Client: What is the target, and where does the nanobody sit?

Consultant: It is inosine-5'-monophosphate dehydrogenase, possibly just one domain. The site spans a helix and neighbouring loops, with many charged side chains. Nothing here is measured: every structure and binding effect is a model's prediction.

Client: Here are the sequences, each numbered sequentially, without an antibody numbering scheme.

Target: MTVAAILSGKGHDIITARSDALLSEICETLAKHKIGAVVVSDKEGAVDGIVSERDIVRVVGTQGVSALKTPVSSVMTKNVVTCSEENNINEVMARMTQGRFRHMPVVKDGKLTGVISIGDVVKFKIAQVELEAEQMRSYITMA

Starting nanobody: DVQLVESGGGLVQPGGSLRLSCAASESKFDYYSMAWYRQGPGEQRELVAVITTLGTTYYADSVKGRFTISRDNAKNMVYLLMSNLRPEDTAVYYCNRRTPGPWGQGTQVTVSS

The predicted pose of the binder on its target:
């Protein structure tokens, strides 16, 4: 099972923000779309950075509410770990676990095509394991 | 593709008022913050005002108290009411949805006596 299967079931809607967006705007975007992270992009298809709910909580916690009036470019993760649609979900899950991040932009031909979360990966992994278990049960009962 | 069409610019005397309009050709207009930017001769484009999806507004210090941004989600329109205009407000004004994408042609505002 690959990242392509997750995007097919989840959809390819991508929520991005420009690098000069204020953190307060990012908070509203996260809330409006009920998502945990926003990709920062100043050029269509680019992945210039990523910012999560956790990043914002940490920055507000250390710098106070005045941080909400600063541009997202000052706090975003710039070395973004990305994946492709062909990547196996086990590989992606391992990268997220090892890197301790919960969201990974998906790129195809150098352009952003989606975003997956650890929740997306876990959901599809559970469905895969349940399907394999049912197939094995059916095979055994036929013997 | 999104198309953004700015209008309402013109020549106005200092202290005057103008209302700029921005029409967007997008079905998900209410999903985006909208902003006005301006660019004077030989200058970089600068942010003037933002209105978020929740209606929260932000203004550059140079225009606070004089400019008002608003939006009409039913008509896919963003407006900038500019009052008490000054010569330094002279620029081409652009609207944008705070995401990557094409810029429109802009609308020229000239404040001159």
């Amino acid at each position: 099972m690959t990242v392509a299967a997750i995007l097919s079931g989840k959809g390819h809607d991508i929520i991005t923000a420009r690098s000069d967006a204020l953190l307060s705007e990012i908070c509203e975007t996260l809330a409006k779309h009920k998502i945990g992270a926003v990709v920062v992009s100043d050029k269509e298809g680019a992945v210039d950075g990523i910012v999560s709910e956790r990043d914002i909580v940490r920055v507000v916690g250390t710098q106070g509410v005045s941080a909400l009036k600063t541009p997202v470019s000052s706090v975003m993760t710039k070395n973004v770990v990305t994946c492709s649609e062909e990547n196996n979900i086990n590989e992606v899950m391992a990268r997220m676990t090892q890197g301790r991040f919960r969201h990974m932009p998906v790129v195809k031909d150098g352009k952003l095509t989606g975003v997956i979360s650890i929740g997306d990966v876990v959901k599809f992994k559970i469905a895969q394991v349940e399907l394999e278990a049912e197939q094995m049960r059916s095979y055994i009962t036929m013997a | 593709d999104v198309q953004l069409v700015e209008s309402g610019g013109g020549l106005v005397q200092p202290g005057g008022s103008l209302r700029l309009s921005c029409a967007a050709s997008e079905s998900k207009f209410d999903y985006y913050s909208m902003a006005w930017y301006r660019q004077g001769p030989g200058e970089q484009r600068e942010l003037v005002a933002v209105i978020t999806t929740l209606g929260t507004t932000y203004y550059a210090d140079s225009v606070k108290g004089r400019f008002t941004i608003s939006r009409d989600n039913a008509k896919n329109m963003v407006y900038l009411l500019m009052s008490n205009l000054r010569p330094e407000d002279t620029a081409v004004y652009y609207c944008n949805r705070r995401t990557p994408g094409p810029w429109g042609q802009g609308t020229q505002v000239t404040v001159s006596s």

Would you expect P100Y, in CDR3, to help this binder engage the target?

Consultant: Yes, it should help greatly. Proline lies against the target's S41, D42 and K43; the larger tyrosine also reaches E44. Binder R97 and T99 gain hydrogen bonds to target R18 and T16, perhaps because removing proline frees the backbone. This becomes the best design so far.

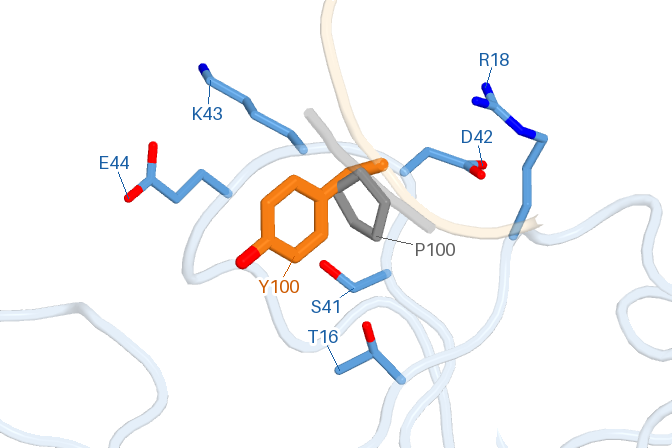
P100Y near target S41 to E44, with the old side chain gray, the new one orange and target residues blue. The close-ups each come from a single predicted structure, whose polar contacts are dashed; a bond that most other predictions lack is treated as absent in the text.

Client: Can I order R98D/Y100E on top of that without worrying about losing binding?

Consultant: No, predicted binding drops sharply, and the binder has no reliable placement. CDR3's R98 forms salt bridges with target D20 and E25, while Y100 lies by target D42 and E44. Both new acids would probably be repelled, though their effects cannot be separated.

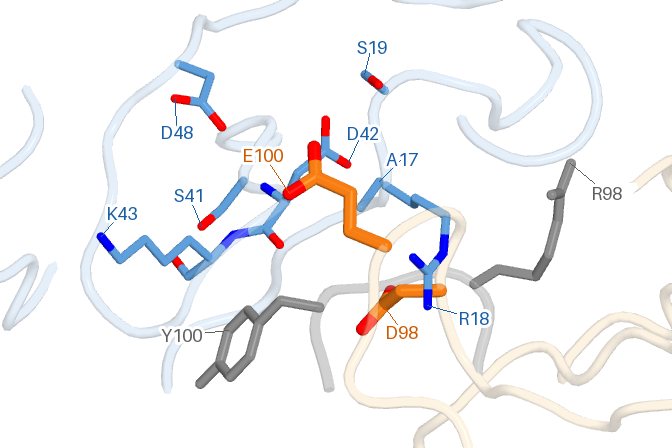
R98D/Y100E laid onto the earlier pose, near target R18, D42 and K43.

Client: Tell me plainly whether T53I/Y100L helps or harms binding.

Consultant: It helps, the model predicts. In CDR2, T53 only grazes target K32; isoleucine rests against the carbon stems of E28 and K32 and makes a backbone hydrogen bond with E28. L100 gives up target E44 but gains a backbone hydrogen bond with T16. CDR1 draws closer to target K32 and H33, while binder K28 and T56 lose bonds to target D13 and E28. Neither substitution earns sole credit, and both enter the best design so far.

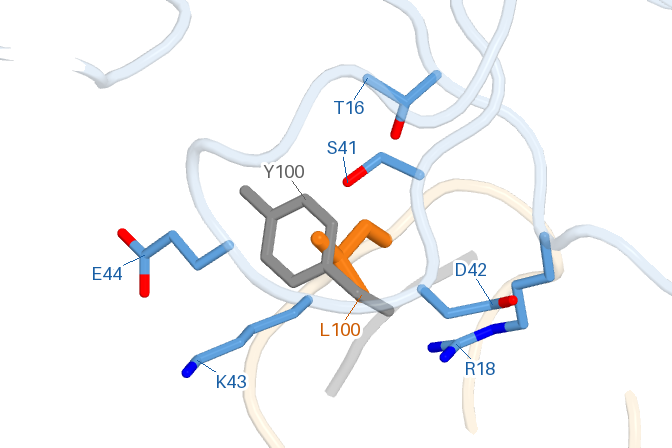
Y100L near target T16 and S41 to E44.

Client: Would you expect Y31F, in CDR1, to improve engagement?

Consultant: No, predicted engagement seems unaffected. Phenylalanine keeps tyrosine's contacts with target K32 and H33, including the backbone hydrogen bond to H33. The hydroxyl looks dispensable, but with nothing gained, Y31 stays.

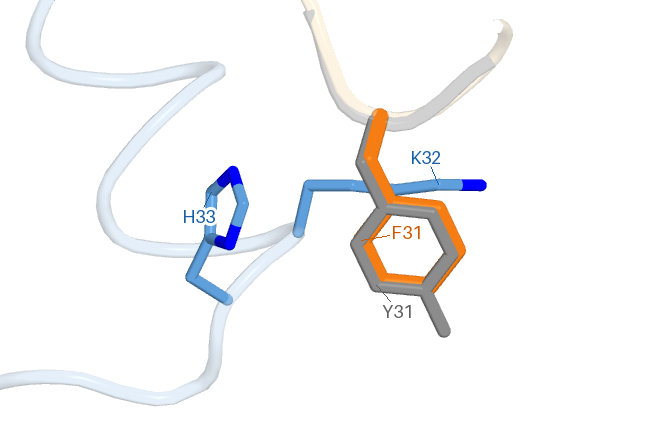
Y31F beside target K32 and H33.

Client: Can I order Y31R/Y32N without risking binding?

Consultant: No, binding likely drops steeply. R31 keeps the old contacts and adds a hydrogen bond to target H33, but N32 loses Y32's hold on that histidine. The lost ring contact, or a positive charge beside target K32, could be responsible.

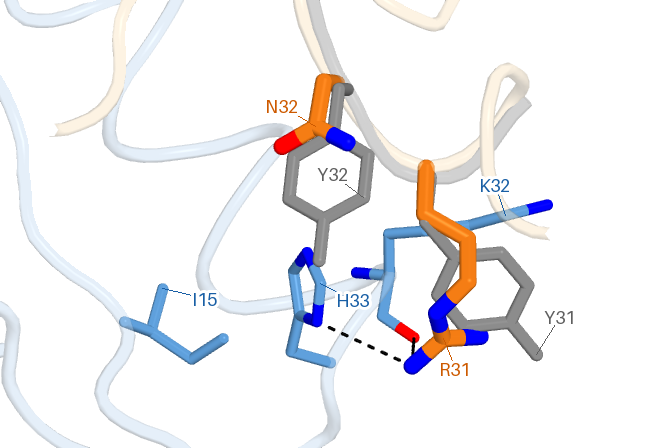
Y31R/Y32N near target I15, K32 and H33.

Client: Plainly, does G101D help or harm?

Consultant: Neither, really, in the prediction. This CDR3 glycine only brushes target R18, and aspartate finds no lasting partner, so no salt bridge results. Binder T99 slips off target T16 at no evident cost. G101 stays.

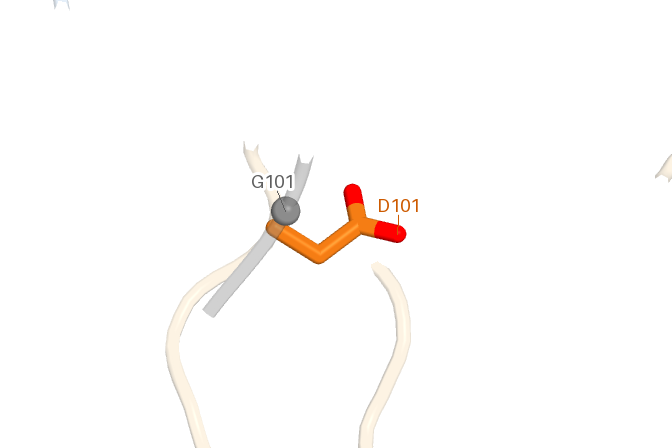
G101D, with no target residue close enough to draw.

Client: Would you expect T52V to help the binder engage?

Consultant: No, it should hinder engagement severely, leaving no dependable pose. In CDR2, T52 hydrogen-bonds to target E28. Valine is nearly the same shape but has a methyl in place of the hydroxyl, which suggests that this bond matters greatly.

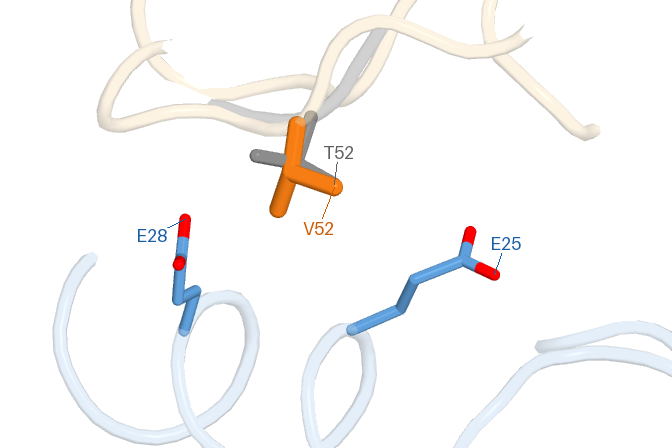
T52V near target E25 and E28.

Client: Is Y31N safe to order, as far as binding goes?

Consultant: No, binding likely drops. Asparagine still touches target K32 and H33 and keeps the backbone bond, while binder T99 trades close contact with target T16 for a hydrogen bond. Those contacts hardly explain the loss; a small amide may cover less surface than a ring.

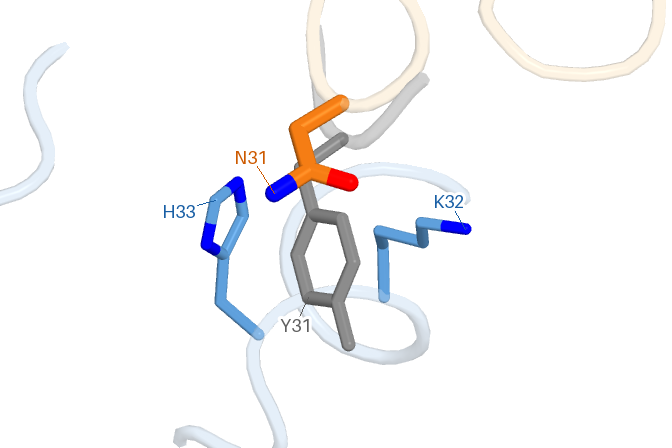
Y31N beside target K32 and H33.

Client: Tell me plainly whether D30V/Y32F helps or harms.

Consultant: It harms predicted binding. In CDR1, valine cannot make D30's salt bridge with target K32, and F32 only skims target H33, where tyrosine sits snugly. Both contacts weaken together, so neither substitution takes the blame alone.

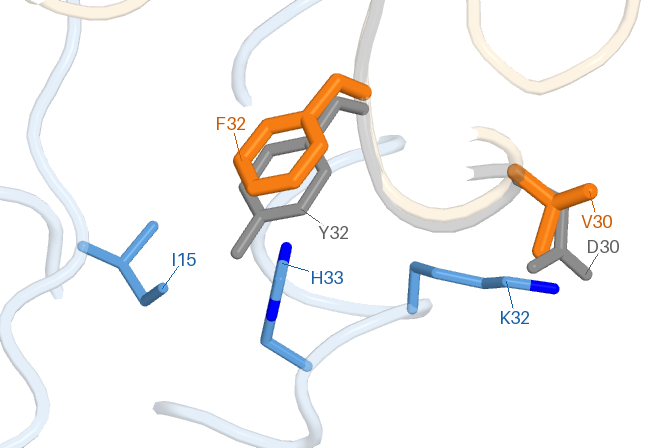
D30V/Y32F near target I15, K32 and H33.

Client: Would you expect T99S, in CDR3, to help engagement?

Consultant: Yes, it should help. Serine keeps threonine's contact with target T16 and adds a backbone hydrogen bond with target R18. Shedding the methyl may let the loop settle closer. S99 joins the best design so far.

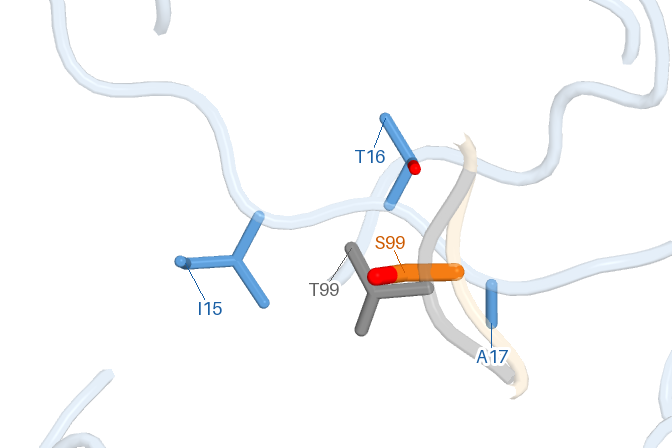
T99S beside target I15, T16 and A17.

Client: Can I order R98S without worrying about binding?

Consultant: No, expect a large drop. Serine keeps the backbone pairing with target R18 and hydrogen-bonds to E25, but the salt bridges to D20 and E25 vanish. Binder S99 also loses its bond to target R18, and L100 leaves target S41. A short, neutral side chain seems a poor replacement for arginine's reach and charge.

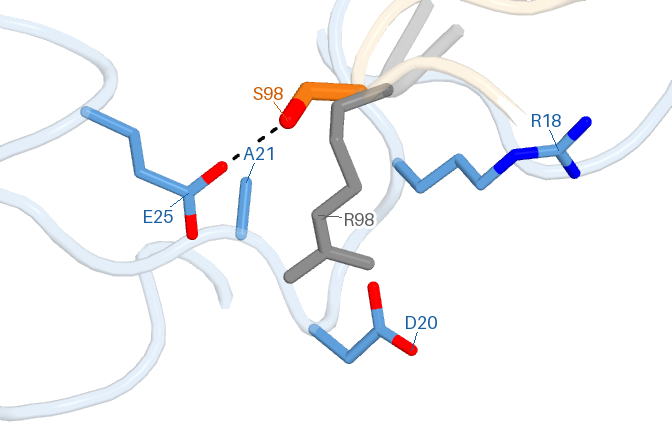
R98S near target R18, D20 and E25.

Client: Plainly, does Y31D help or harm?

Consultant: It harms, by the prediction. Aspartate keeps tyrosine's contacts and forms a salt bridge with target K32, but binder D30 loses its own bridge to that lysine. The charge pair apparently just moves, while the ring is sacrificed.

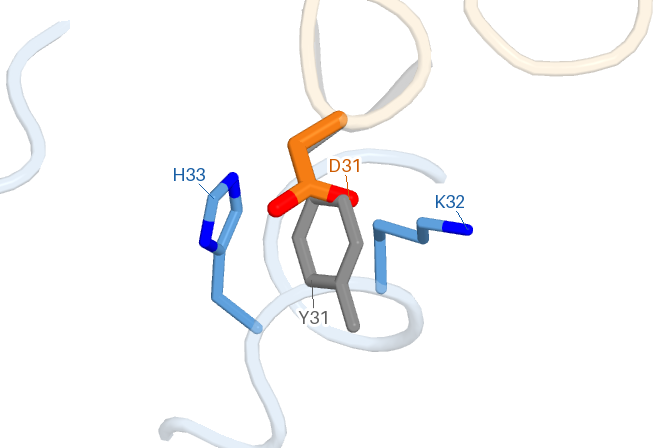
Y31D beside target K32 and H33.

Client: Would you expect R98Y to help the binder engage?

Consultant: No, it should hinder engagement badly, and the model cannot place the binder with confidence. Tyrosine is large but uncharged, so it cannot replace arginine's salt bridges to target D20 and E25. Size alone seems insufficient.

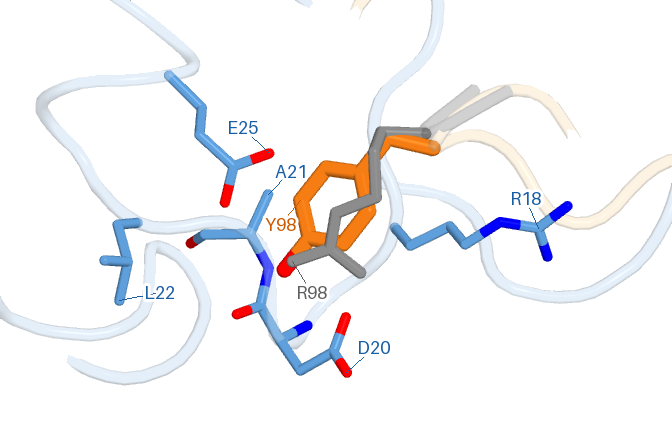
R98Y laid onto the earlier pose, near target R18, D20 and E25.

Client: Can I order Y32I/T52H without losing binding?

Consultant: No, predicted binding falls sharply, with no trustworthy pose. Isoleucine removes the ring that meets target H33, and bulky histidine replaces the hydroxyl bonded to target E28. T52V makes position 52 a suspect, but either substitution could contribute.

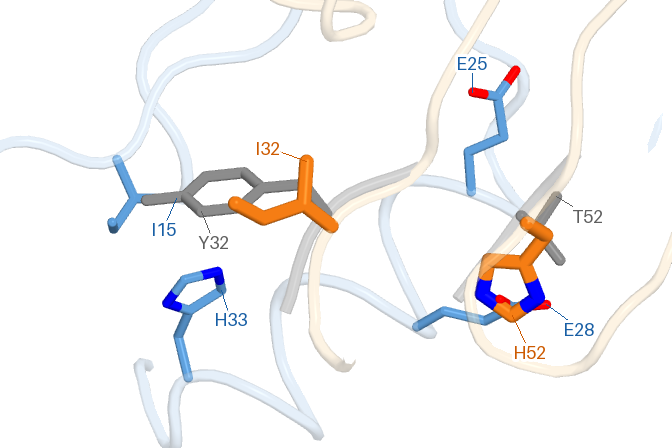
Y32I/T52H laid onto the earlier pose, near target E28 and H33.

Client: Tell me plainly whether D30W helps or harms.

Consultant: It harms predicted binding greatly. The salt bridge to target K32 gives way to a glancing contact. Valine also removes the charge, yet D30V/Y32F suffers less, so tryptophan's bulk may add to the cost.

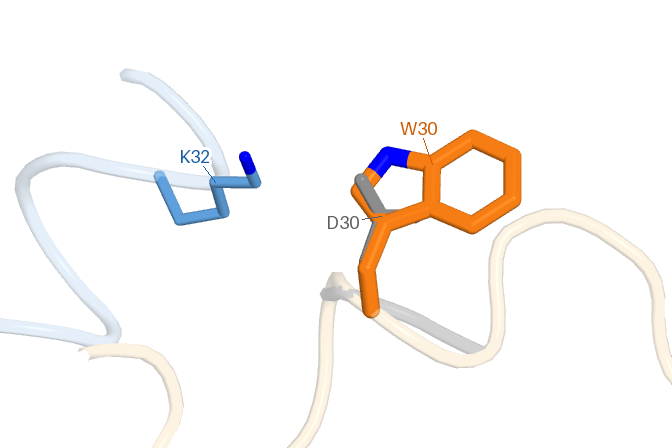
D30W beside target K32.

Client: Would you expect Y58W, in CDR2, to improve engagement?

Consultant: No, it should hinder engagement. Tyrosine rests on target L22 and hydrogen-bonds to S24. Tryptophan loses that bond and scarcely meets L22, suggesting that this spot suits tyrosine's shape and hydroxyl better than a larger ring.

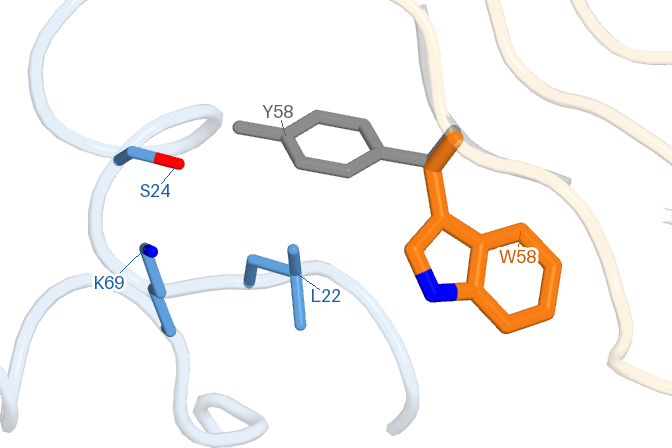
Y58W near target L22, S24 and K69.

Client: Is R98G safe to order?

Consultant: No, binding likely drops a great deal, and no convincing pose emerges. Glycine has no side chain to pair with target D20 and E25, and its flexibility may also loosen the backbone pairing with target R18.

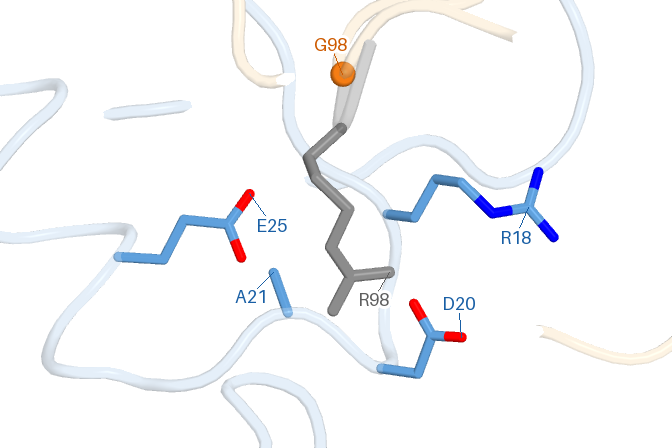
R98G laid onto the earlier pose, near target R18, D20 and E25.

Client: Plainly, does Y31P help or harm?

Consultant: It harms, according to the model. Proline still touches target K32 and keeps the backbone bond to H33, but no longer lies against that histidine. Binder S99 swaps close contact with target T16 for hydrogen bonds. Losing the aromatic ring is again a plausible cause.

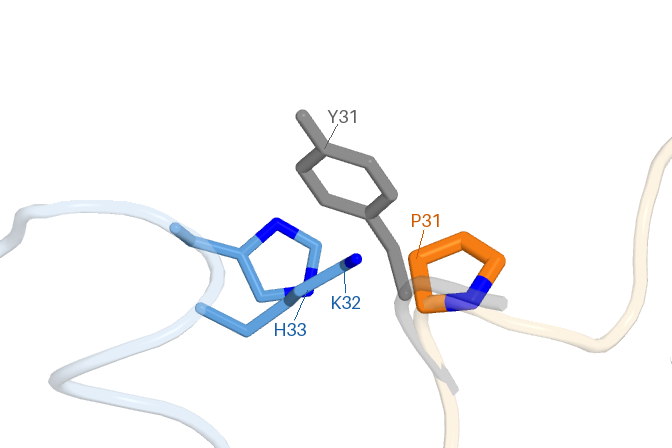
Y31P beside target K32 and H33.

Client: Which design comes out best overall?

Consultant: The one carrying T53I/T99S/P100L. It is predicted to bind far better than the starting nanobody, though confidence in its modelled interface is only moderate.

Final nanobody: DVQLVESGGGLVQPGGSLRLSCAASESKFDYYSMAWYRQGPGEQRELVAVITILGTTYYADSVKGRFTISRDNAKNMVYLLMSNLRPEDTAVYYCNRRSLGPWGQGTQVTVSS

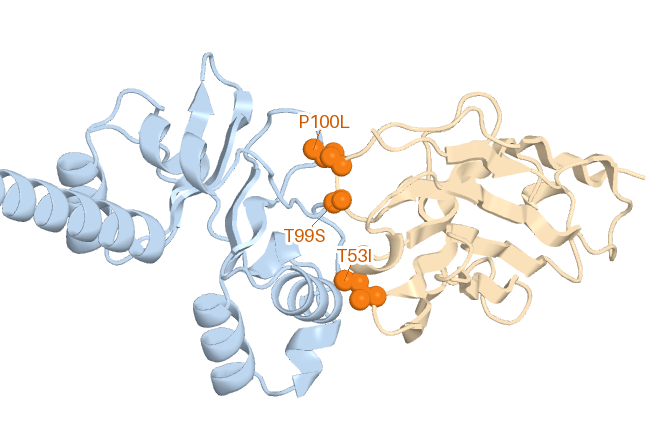
The final complex, target pale blue and binder pale orange, with side chains that differ from the start as orange spheres.

Client: So what does this target want from a binder?

Consultant: The predictions favor complementary charges: binder R98 against target D20 and E25, and binder D30 against target K32. They favor a small hydroxyl-bearing side chain at binder position 52 for target E28, and tyrosine at 58 for target L22 and S24. Near target K32 and H33, position 31 does best with tyrosine or phenylalanine. Y32 looks worth keeping, though it is never changed alone.

In CDR3, they favor serine at 99 and a loop whose backbone can bond with target T16 and R18. Tyrosine outperforms proline at 100, and leucine there does better still when paired with isoleucine at 53.

They argue against replacing R98, removing the hydroxyl at 52, putting tryptophan at 30 or 58, or trading the aromatic ring at 31 for a polar contact.